The starting design is an antibody Fv modelled against a bacterial DUF5678 domain-containing protein. Its VH loops lie across a lysine-rich helix and the neighboring strands, while the third VL loop sits at the end of that helix.

Target: MKSVRMAKDPNHACFTKHLQKLVKTHGGKWVVIAGGSLIGVASEGELKKLTALARKRHPKDIPLIAPIPRKEDVECIL

Starting design: VH: DVQLKQSGSSLVQPSQSLSVTCTVSGFSLTEYFVHWVRQSPGKGLEWLGVILTGGFTDYNAAFISRLSITKDNSKSQVFFKMNSLQARDTAIYYCARADFDDDDTEIFDYWGQGTSVTVSS VL: DIQVTQTPSSLSASLGGKVTITCKTSQDIYNKVAWYQHKPGKGPRLLIHYTSNLQPGIPSRFSGSGSGRDYSFSISNLEPEDIATYYCLQDYTYETFGGGTKLEIK

The two are predicted to dock like this:
Amino acid sequence: MKSVRMAKDPNHACFTKHLQKLVKTHGGKWVVIAGGSLIGVASEGELKKLTALARKRHPKDIPLIAPIPRKEDVECIL
Amino acid sequence: DVQLKQSGSSLVQPSQSLSVTCTVSGFSLTEYFVHWVRQSPGKGLEWLGVILTGGFTDYNAAFISRLSITKDNSKSQVFFKMNSLQARDTAIYYCARADFDDDDTEIFDYWGQGTSVTVSS
Amino acid sequence: DIQVTQTPSSLSASLGGKVTITCKTSQDIYNKVAWYQHKPGKGPRLLIHYTSNLQPGIPSRFSGSGSGRDYSFSISNLEPEDIATYYCLQDYTYETFGGGTKLEIK
């Protein structure tokens, strides 16, 4: 574990913090995080618009864009 | 045809809540964001907030403590609720559909007809 | 917070004439300005986005220009249907409307 990287990447920290809830409620979709905040969730086809909004809300940040694992995929891995 | 139809005008007593329903047709709430904007005599147009395709919201900081935007995708309806109204909240409230152009600039291309809200003294 | 100052607050002009409305912003908005027309009893109508891009169906007598913190909107060959209030909107970060310009035809 590299705690320095986790502390310096607030978008990754936000993703990790919300992951269990995102898997439960939005598995198979995508999450967009910017400025250390969860901006929203979208299907792949709607991701471009959500990413554009995230950049508008946080123009100095690079958004984190990640697929949300489905619950069954996480349980299989673990 | 893209259309946004809003519930009718309201007379609201001070400190009470406003509820406005925006019913959309010609597009899906799973594909487009919906924004809320009001027009008041003192301030003109003022952006209030947005509900995103996935149901997440973002609000103007001045209103965040008393504003709630929700939706029902299957009924094609967006619900606007604002609490603790005062005389300065007398305005015409609009819902508007957002799209993004080729420059990833957000535009409000279709608007509802407006809901006139008067807060009695 | 981006502040938007729109001038003038009201205008009176003759049919066939030209008017110009300006918006100044408190910081660079990188051409992310739109112009809306608002008539009583109707929702606002988008005319121009990204400084100068006319929406489909909008006559070319409407125009926009500017950069940085200074943006302009003009209507030439004024017609009676142009009686309205006009608003700029900065769309770089969040949304901030200008105060509006009420146009009358004398």
């Amino acid at each position: 574990m590299k705690s320095v990287r986790m502390a310096k990447d607030p978008n990754h920290a936000c993703f990790t913090k919300h992951l269990q809830k995102l898997v439960k409620t939005h598995g198979g979709k995508w999450v967009v995080i910017a400025g250390g905040s969860l901006i929203g969730v979208a299907s792949e086809g709607e991701l471009k618009k959500l990413t554009a909004l995230a950049r508008k809300r946080h123009p100095k940040d690079i958004p984190l864009i990640a697929p949300i694992p489905r619950k069954e995929d996480v349980e299989c891995i673990l | 045809d893209v259309q946004l139809k809003q519930s009718g005008s309201s007379l609201v007593q001070p400190s009470q809540s406003l509820s406005v329903t925006c019913t959309v047709s010609g597009f899906s709430l799973t594909e487009y964001f919906v924004h809320w904007v009001r027009q008041s005599p003192g301030k003109g147009l003022e952006w209030l907030g947005v509900i995103l395709t996935g149901g997440f919201t973002d609000y103007n900081a001045a209103f965040i403590s008393r504003l709630s935007i929700t939706k029902d995708n299957s009924k094609s309806q967006v619900f606007f609720k604002m609490n603790s109204l005062q005389a300065r909240d007398t305005a015409i409230y609009y819902c508007a559909r957002a799209d993004f152009d080729d420059d990833d600039t957000e535009i409000f291309d279709y608007w509802g007809q407006g809901t006139s809200v008067t807060v009695s003294s | 917070d981006i502040q938007v100052t729109q001038t003038p607050s009201s205008l009176s002009a003759s049919l066939g004439g030209k008017v110009t409305i300006t918006c100044k912003t408190s910081q660079d908005i990188y051409n992310k300005v739109a112009w809306y027309q608002h008539k009583p009893g109707k929702g606002p109508r988008l005319l121009i986005h990204y400084t100068s891009n006319l929406q489909p169906g909008i006559p070319s007598r409407f125009s926009g220009s500017g950069s940085g913190r200074d943006y302009s909107f003009s209507i030439s060959n004024l017609e009676p249907e142009d009686i309205a209030t006009y608003y700029c909107l900065q769309d770089y970060t969040y949304e901030t409307f200008g105060g509006g310009t009420k146009l009358e035809i004398k």

All structures and binding outcomes here come from a predictive model, not from measurement. Numbering runs sequentially along each chain rather than following an antibody scheme, and residues without a VH or VL label belong to the target. Each variant is compared with the template, meaning the best design so far.

The first variant changes VL Tyr92 to Ser in CDR-L3, where the ring rests against Pro59 in a target loop. Predicted binding is much weaker, and the model finds no reliable placement for the Fv. Aromatic rings pair well with proline, and this design may depend on that contact.

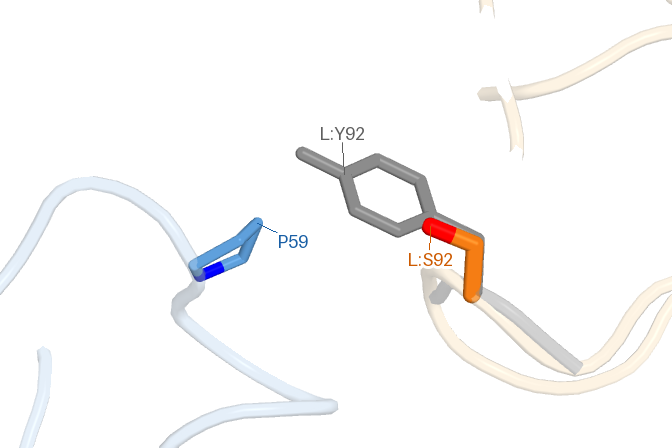
VL Tyr92 to Ser near target Pro59, with the old side chain gray, the new one orange and target residues blue. Only one of the repeated predictions is pictured each time, with dashes for its possible hydrogen bonds; the text goes by what most predictions agree on, which may be fewer bonds.

In CDR-H1, VH Tyr32 only grazes Lys49. Mutating VH Tyr32 to Ser reduces predicted binding. Serine keeps the same marginal contact, so the interface offers no clear explanation; the ring may help support its own loop.

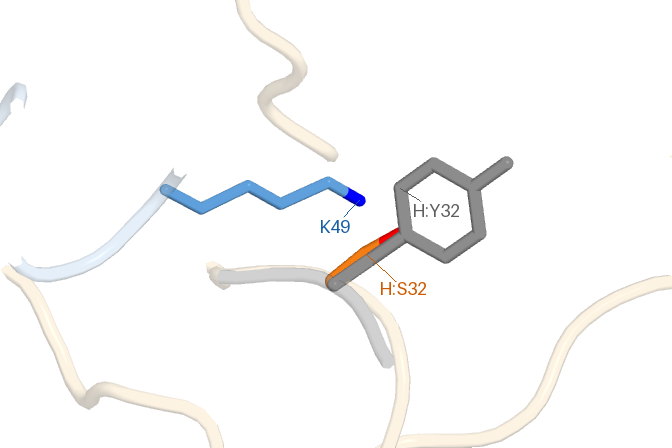
VH Tyr32 to Ser, with target Lys49.

VH Thr53 to Ser removes a methyl group from a CDR-H2 residue lightly touching Val41 and Glu46. Predicted binding is essentially unchanged. Serine still brushes Glu46, and the lost touch on Val41 seems to matter little. The template keeps threonine.

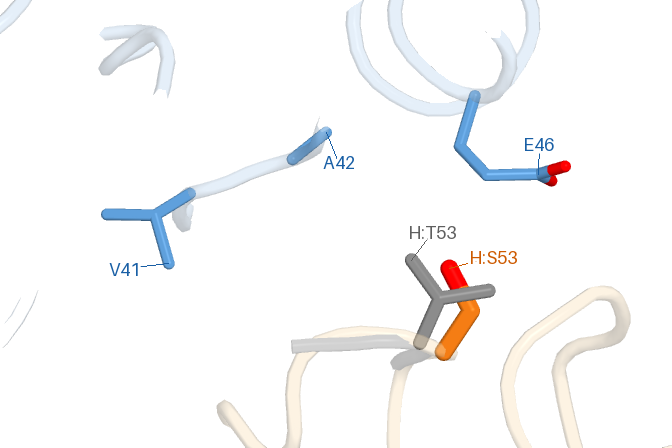
VH Thr53 to Ser, with target Val41, Ala42 and Glu46.

VH Glu31 to Ile replaces a CDR-H1 acid that lies against the like-charged Glu46 and makes a backbone hydrogen bond to Lys49. The mutation is computed to be strongly unfavorable, leaving the binding mode uncertain. Any relief of charge repulsion is apparently outweighed, perhaps because a branched hydrophobe fits poorly in this polar spot.

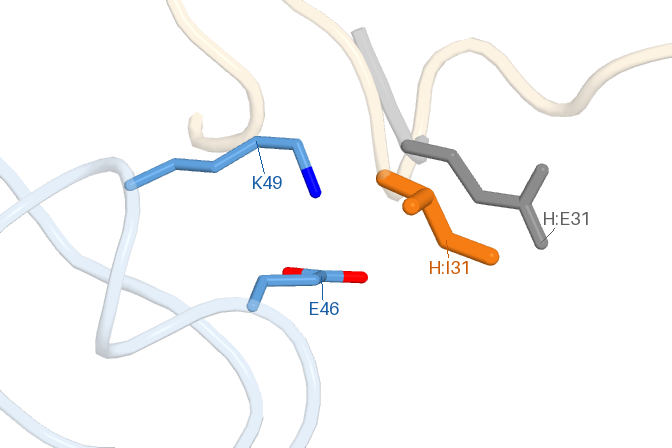
VH Glu31 to Ile, with target Glu46 and Lys49.

Back in CDR-L3, VL Tyr94 lies against Arg57. With VL Tyr94 to Leu, the Fv is far less likely to bind, by the model, and has no dependable position. Leucine probably cannot replace the flat aromatic face that suits an arginine.

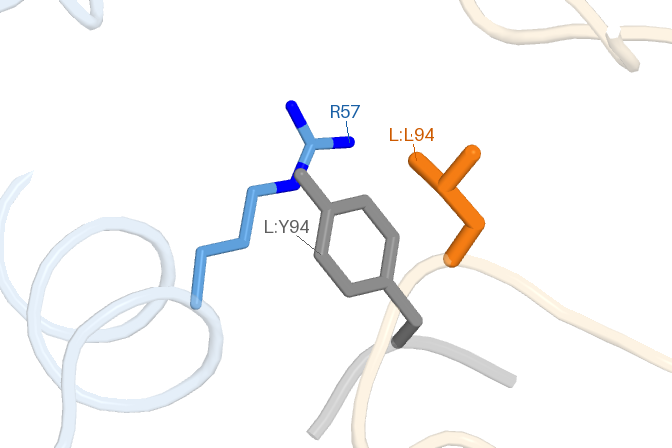
VL Tyr94 to Leu, with target Arg57.

VH Phe56 to Tyr adds a hydroxyl to a CDR-H2 ring that covers Leu38, Gly40 and Val41 on a target strand. Predicted binding drops sharply, and no convincing complex emerges. This nonpolar patch may have neither room nor a partner for the hydroxyl.

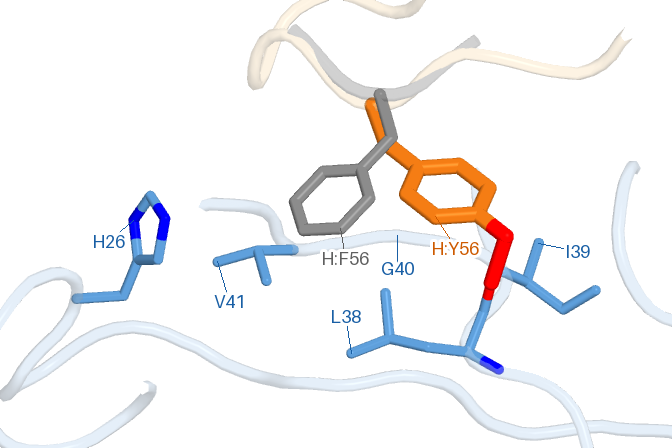
VH Phe56 to Tyr, with target His26, Leu38, Ile39, Gly40 and Val41.

VH Phe56 to His puts a smaller ring over the same strand residues. Predicted binding is again much weaker, with the docking unresolved. Both replacements add polarity, which suggests that the patch prefers a wholly hydrophobic ring.

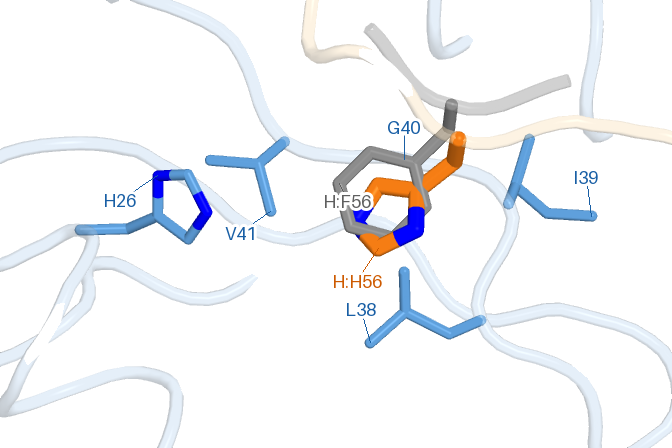
VH Phe56 to His, with target His26, Leu38, Ile39, Gly40 and Val41.

VL Thr93 to Tyr changes a CDR-L3 residue that hydrogen bonds to the backbone of Lys56. Predicted binding is improved, and this variant becomes the template. The tyrosine gives up the hydrogen bond and lies against Arg57 and Pro59. Both are good partners for an aromatic ring, which likely more than repays the loss.

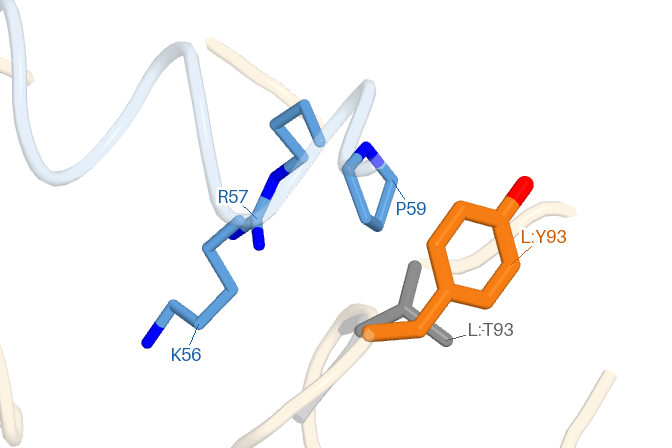
VL Thr93 to Tyr, with target Lys56, Arg57 and Pro59.

Two positions along, VL Glu95 forms salt bridges with Lys56 and Arg57. VL Glu95 to Leu is computed to be very unfavorable, and the model cannot settle on a complex. Leucine presumably leaves these adjacent positive charges short of a counter-charge.

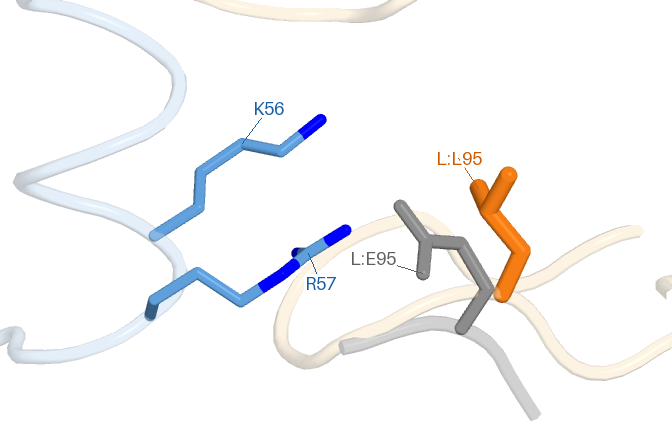
VL Glu95 to Leu, with target Lys56 and Arg57.

VH Asp102 to Gly alters a CDR-H3 residue with no consistent target contact. Predicted binding is greatly reduced. Glycine makes no steady contact either, but nearby VH Asp104 loses its contact with Ala52. The effect looks indirect, possibly because glycine loosens the loop.

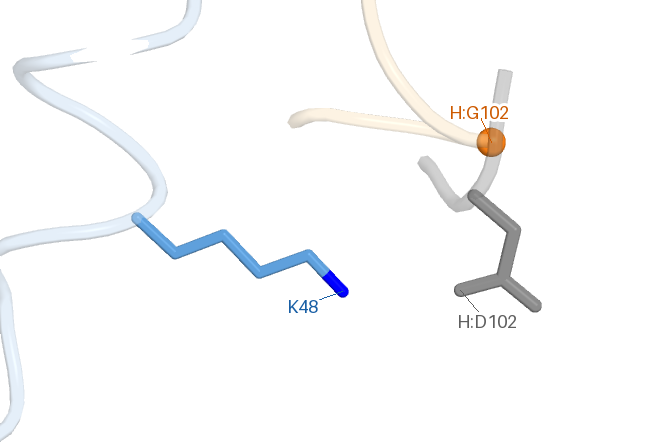
VH Asp102 to Gly, with target Lys48.

VH Asp104 itself sits against Ala52 and forms a salt bridge with Arg55. Changing VH Asp104 to Ser makes predicted binding far weaker and the placement unreliable. Serine is shorter and neutral, so it probably offers less both to the helix surface and to its positive charges.

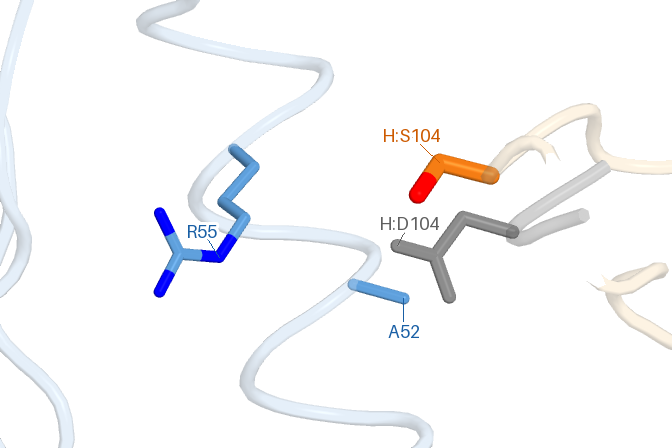
VH Asp104 to Ser, with target Ala52 and Arg55.

VL Tyr94 to Val revisits the ring beside Arg57. By the model, this variant is much less likely to bind, and it has no well-defined orientation. Together with the leucine result, this suggests that hydrophobicity alone is insufficient here.

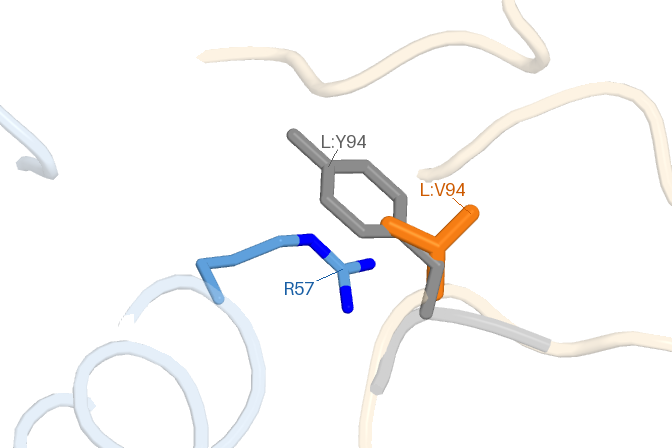
VL Tyr94 to Val, overlaid on the template's pose, with target Arg57.

VL Tyr93 to Val replaces the ring that now spans Arg57 and Pro59. Predicted binding falls steeply, with no trustworthy arrangement of the chains. Valine is shaped like the original threonine, but plausibly supplies neither its hydrogen bond nor tyrosine's reach.

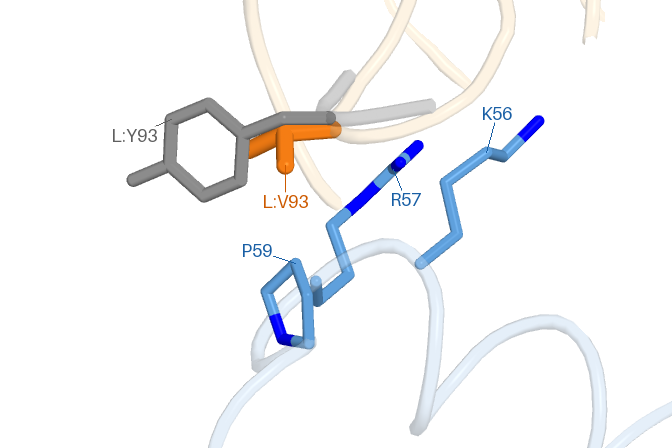
VL Tyr93 to Val, overlaid on the template's pose, with target Lys56, Arg57 and Pro59.

Next door, VL Tyr92 still rests against Pro59. VL Tyr92 to Asp is computed to be strongly unfavorable, and the binding mode becomes unclear. A carboxylate is a poor partner for proline, and it may also be repelled by the adjacent VL Asp91.

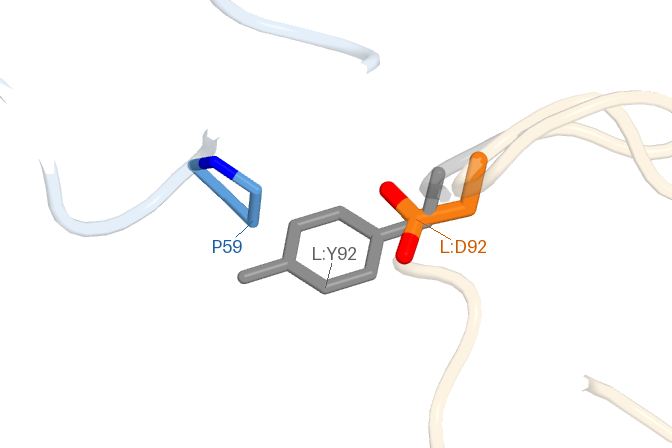
VL Tyr92 to Asp, with target Pro59.

VL Tyr92 to Ser removes the same ring from Pro59, this time in the template carrying VL Tyr93. Predicted binding is stronger, and the mutation joins the template. Serine only brushes Lys56, while VH Phe100 loses contact with Leu53, so the contacts do not explain the gain.

The reversal from the first variant is easier to interpret, since the two backgrounds differ only at VL position 93. With VL Tyr93 covering Pro59, the neighboring ring is probably dispensable, and a small neutral residue is accepted where aspartate is not.

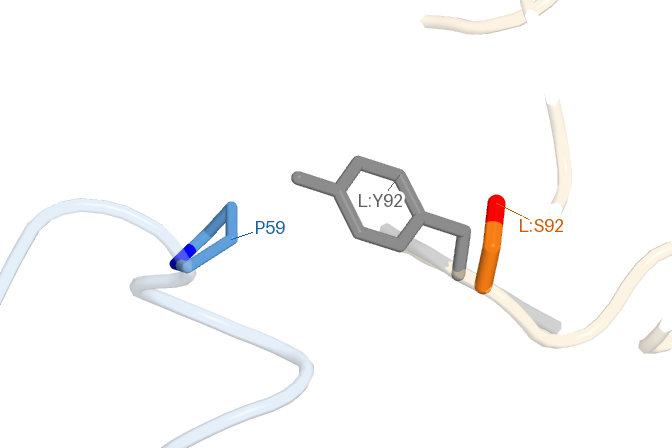
VL Tyr92 to Ser, with target Pro59.

In CDR-H3, VH Asp99 forms a salt bridge with Lys49. After VH Asp99 to Gln, predicted binding is much reduced and the model cannot place the Fv with confidence. Glutamine is neutral and longer, so either the lost charge or a disturbed loop could be responsible.

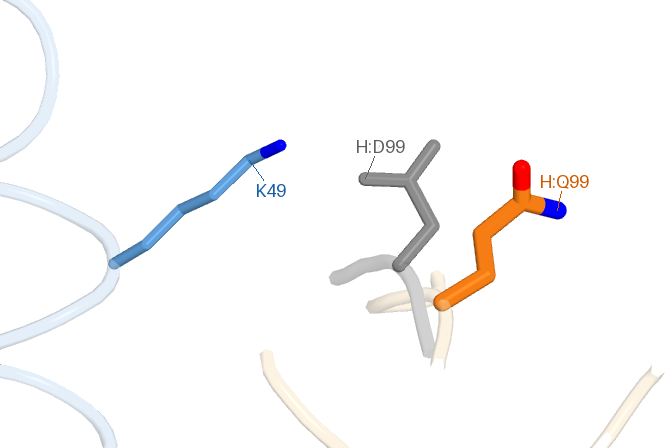
VH Asp99 to Gln, with target Lys49.

VH Glu106 to Lys reverses the charge of a CDR-H3 residue paired with Lys56. The model makes this variant far less likely to bind and gives it no credible docking. The likely cause is that a salt bridge has become a repulsion between lysines.

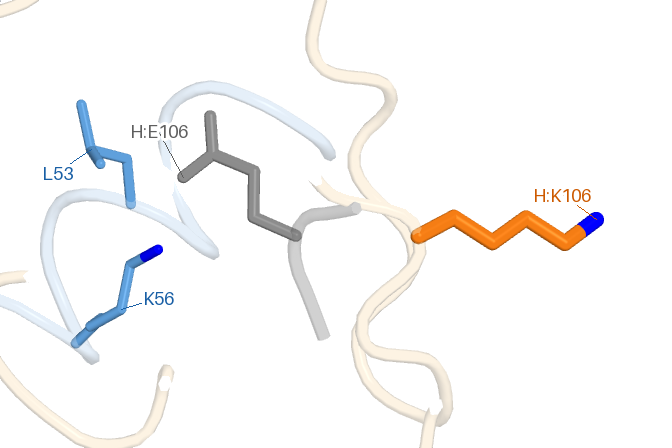
VH Glu106 to Lys, overlaid on the template's pose, with target Leu53 and Lys56.

VH Gly54 to Glu adds a side chain at a CDR-H2 position that just skims Val41. This is computed to be favorable, and the mutation is kept. Glutamate lies against Val41 and Lys29 and forms a salt bridge with the lysine. Its length probably lets it cover more of the strands while reaching another positive charge.

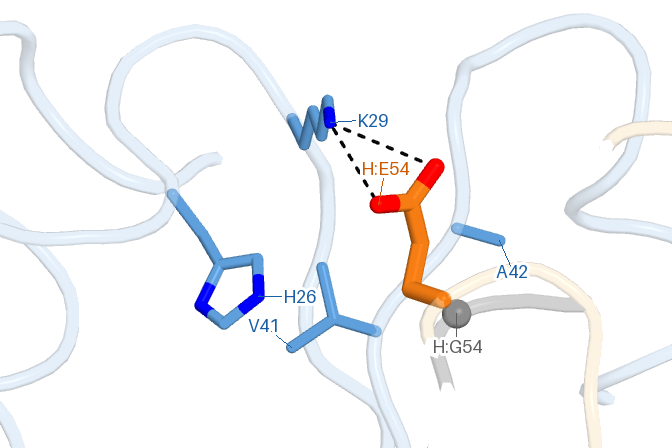
VH Gly54 to Glu, with target His26, Lys29, Val41 and Ala42.

The best design overall combines VL Thr93 to Tyr, VL Tyr92 to Ser and VH Gly54 to Glu. Its predicted binding is much stronger than that of the starting design, and its interface is modelled with confidence.

Final design: VH: DVQLKQSGSSLVQPSQSLSVTCTVSGFSLTEYFVHWVRQSPGKGLEWLGVILTEGFTDYNAAFISRLSITKDNSKSQVFFKMNSLQARDTAIYYCARADFDDDDTEIFDYWGQGTSVTVSS VL: DIQVTQTPSSLSASLGGKVTITCKTSQDIYNKVAWYQHKPGKGPRLLIHYTSNLQPGIPSRFSGSGSGRDYSFSISNLEPEDIATYYCLQDSYYETFGGGTKLEIK

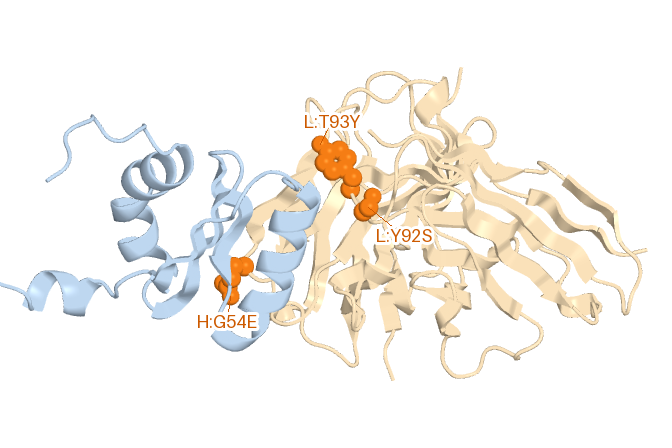
The whole final complex, with the target pale blue, the binder pale orange and side chains that differ from the start as orange spheres.

For this target, the predictions favor acids facing the basic residues. VH Glu54 meets Lys29, VH Glu106 and VL Asp91 meet Lys56, VH Asp58 meets Arg57, and VL Glu95 bridges Lys56 and Arg57. The model also prefers to keep VH Glu31, Asp99, Asp102 and Asp104, although none shows a steady salt bridge in the final complex.

Rings supply most of the remaining contact. The predictions favor phenylalanine at VH 56 over the Leu38, Gly40 and Val41 patch, and tyrosines at VL 93 and 94 against Arg57, with the former also covering Pro59. VH Phe33, Leu52 and Phe100 line the helix around Lys49, Ala52 and Leu53, though no variant tests them.

The changes to avoid, by the model, are neutralizing or reversing the tested acids, making the ring at VH 56 more polar, trading the tyrosines at VL 93 and 94 for aliphatic residues, and shrinking VH Tyr32. At VL 92, aspartate is disfavored, and serine is favored only once VL Tyr93 is in place.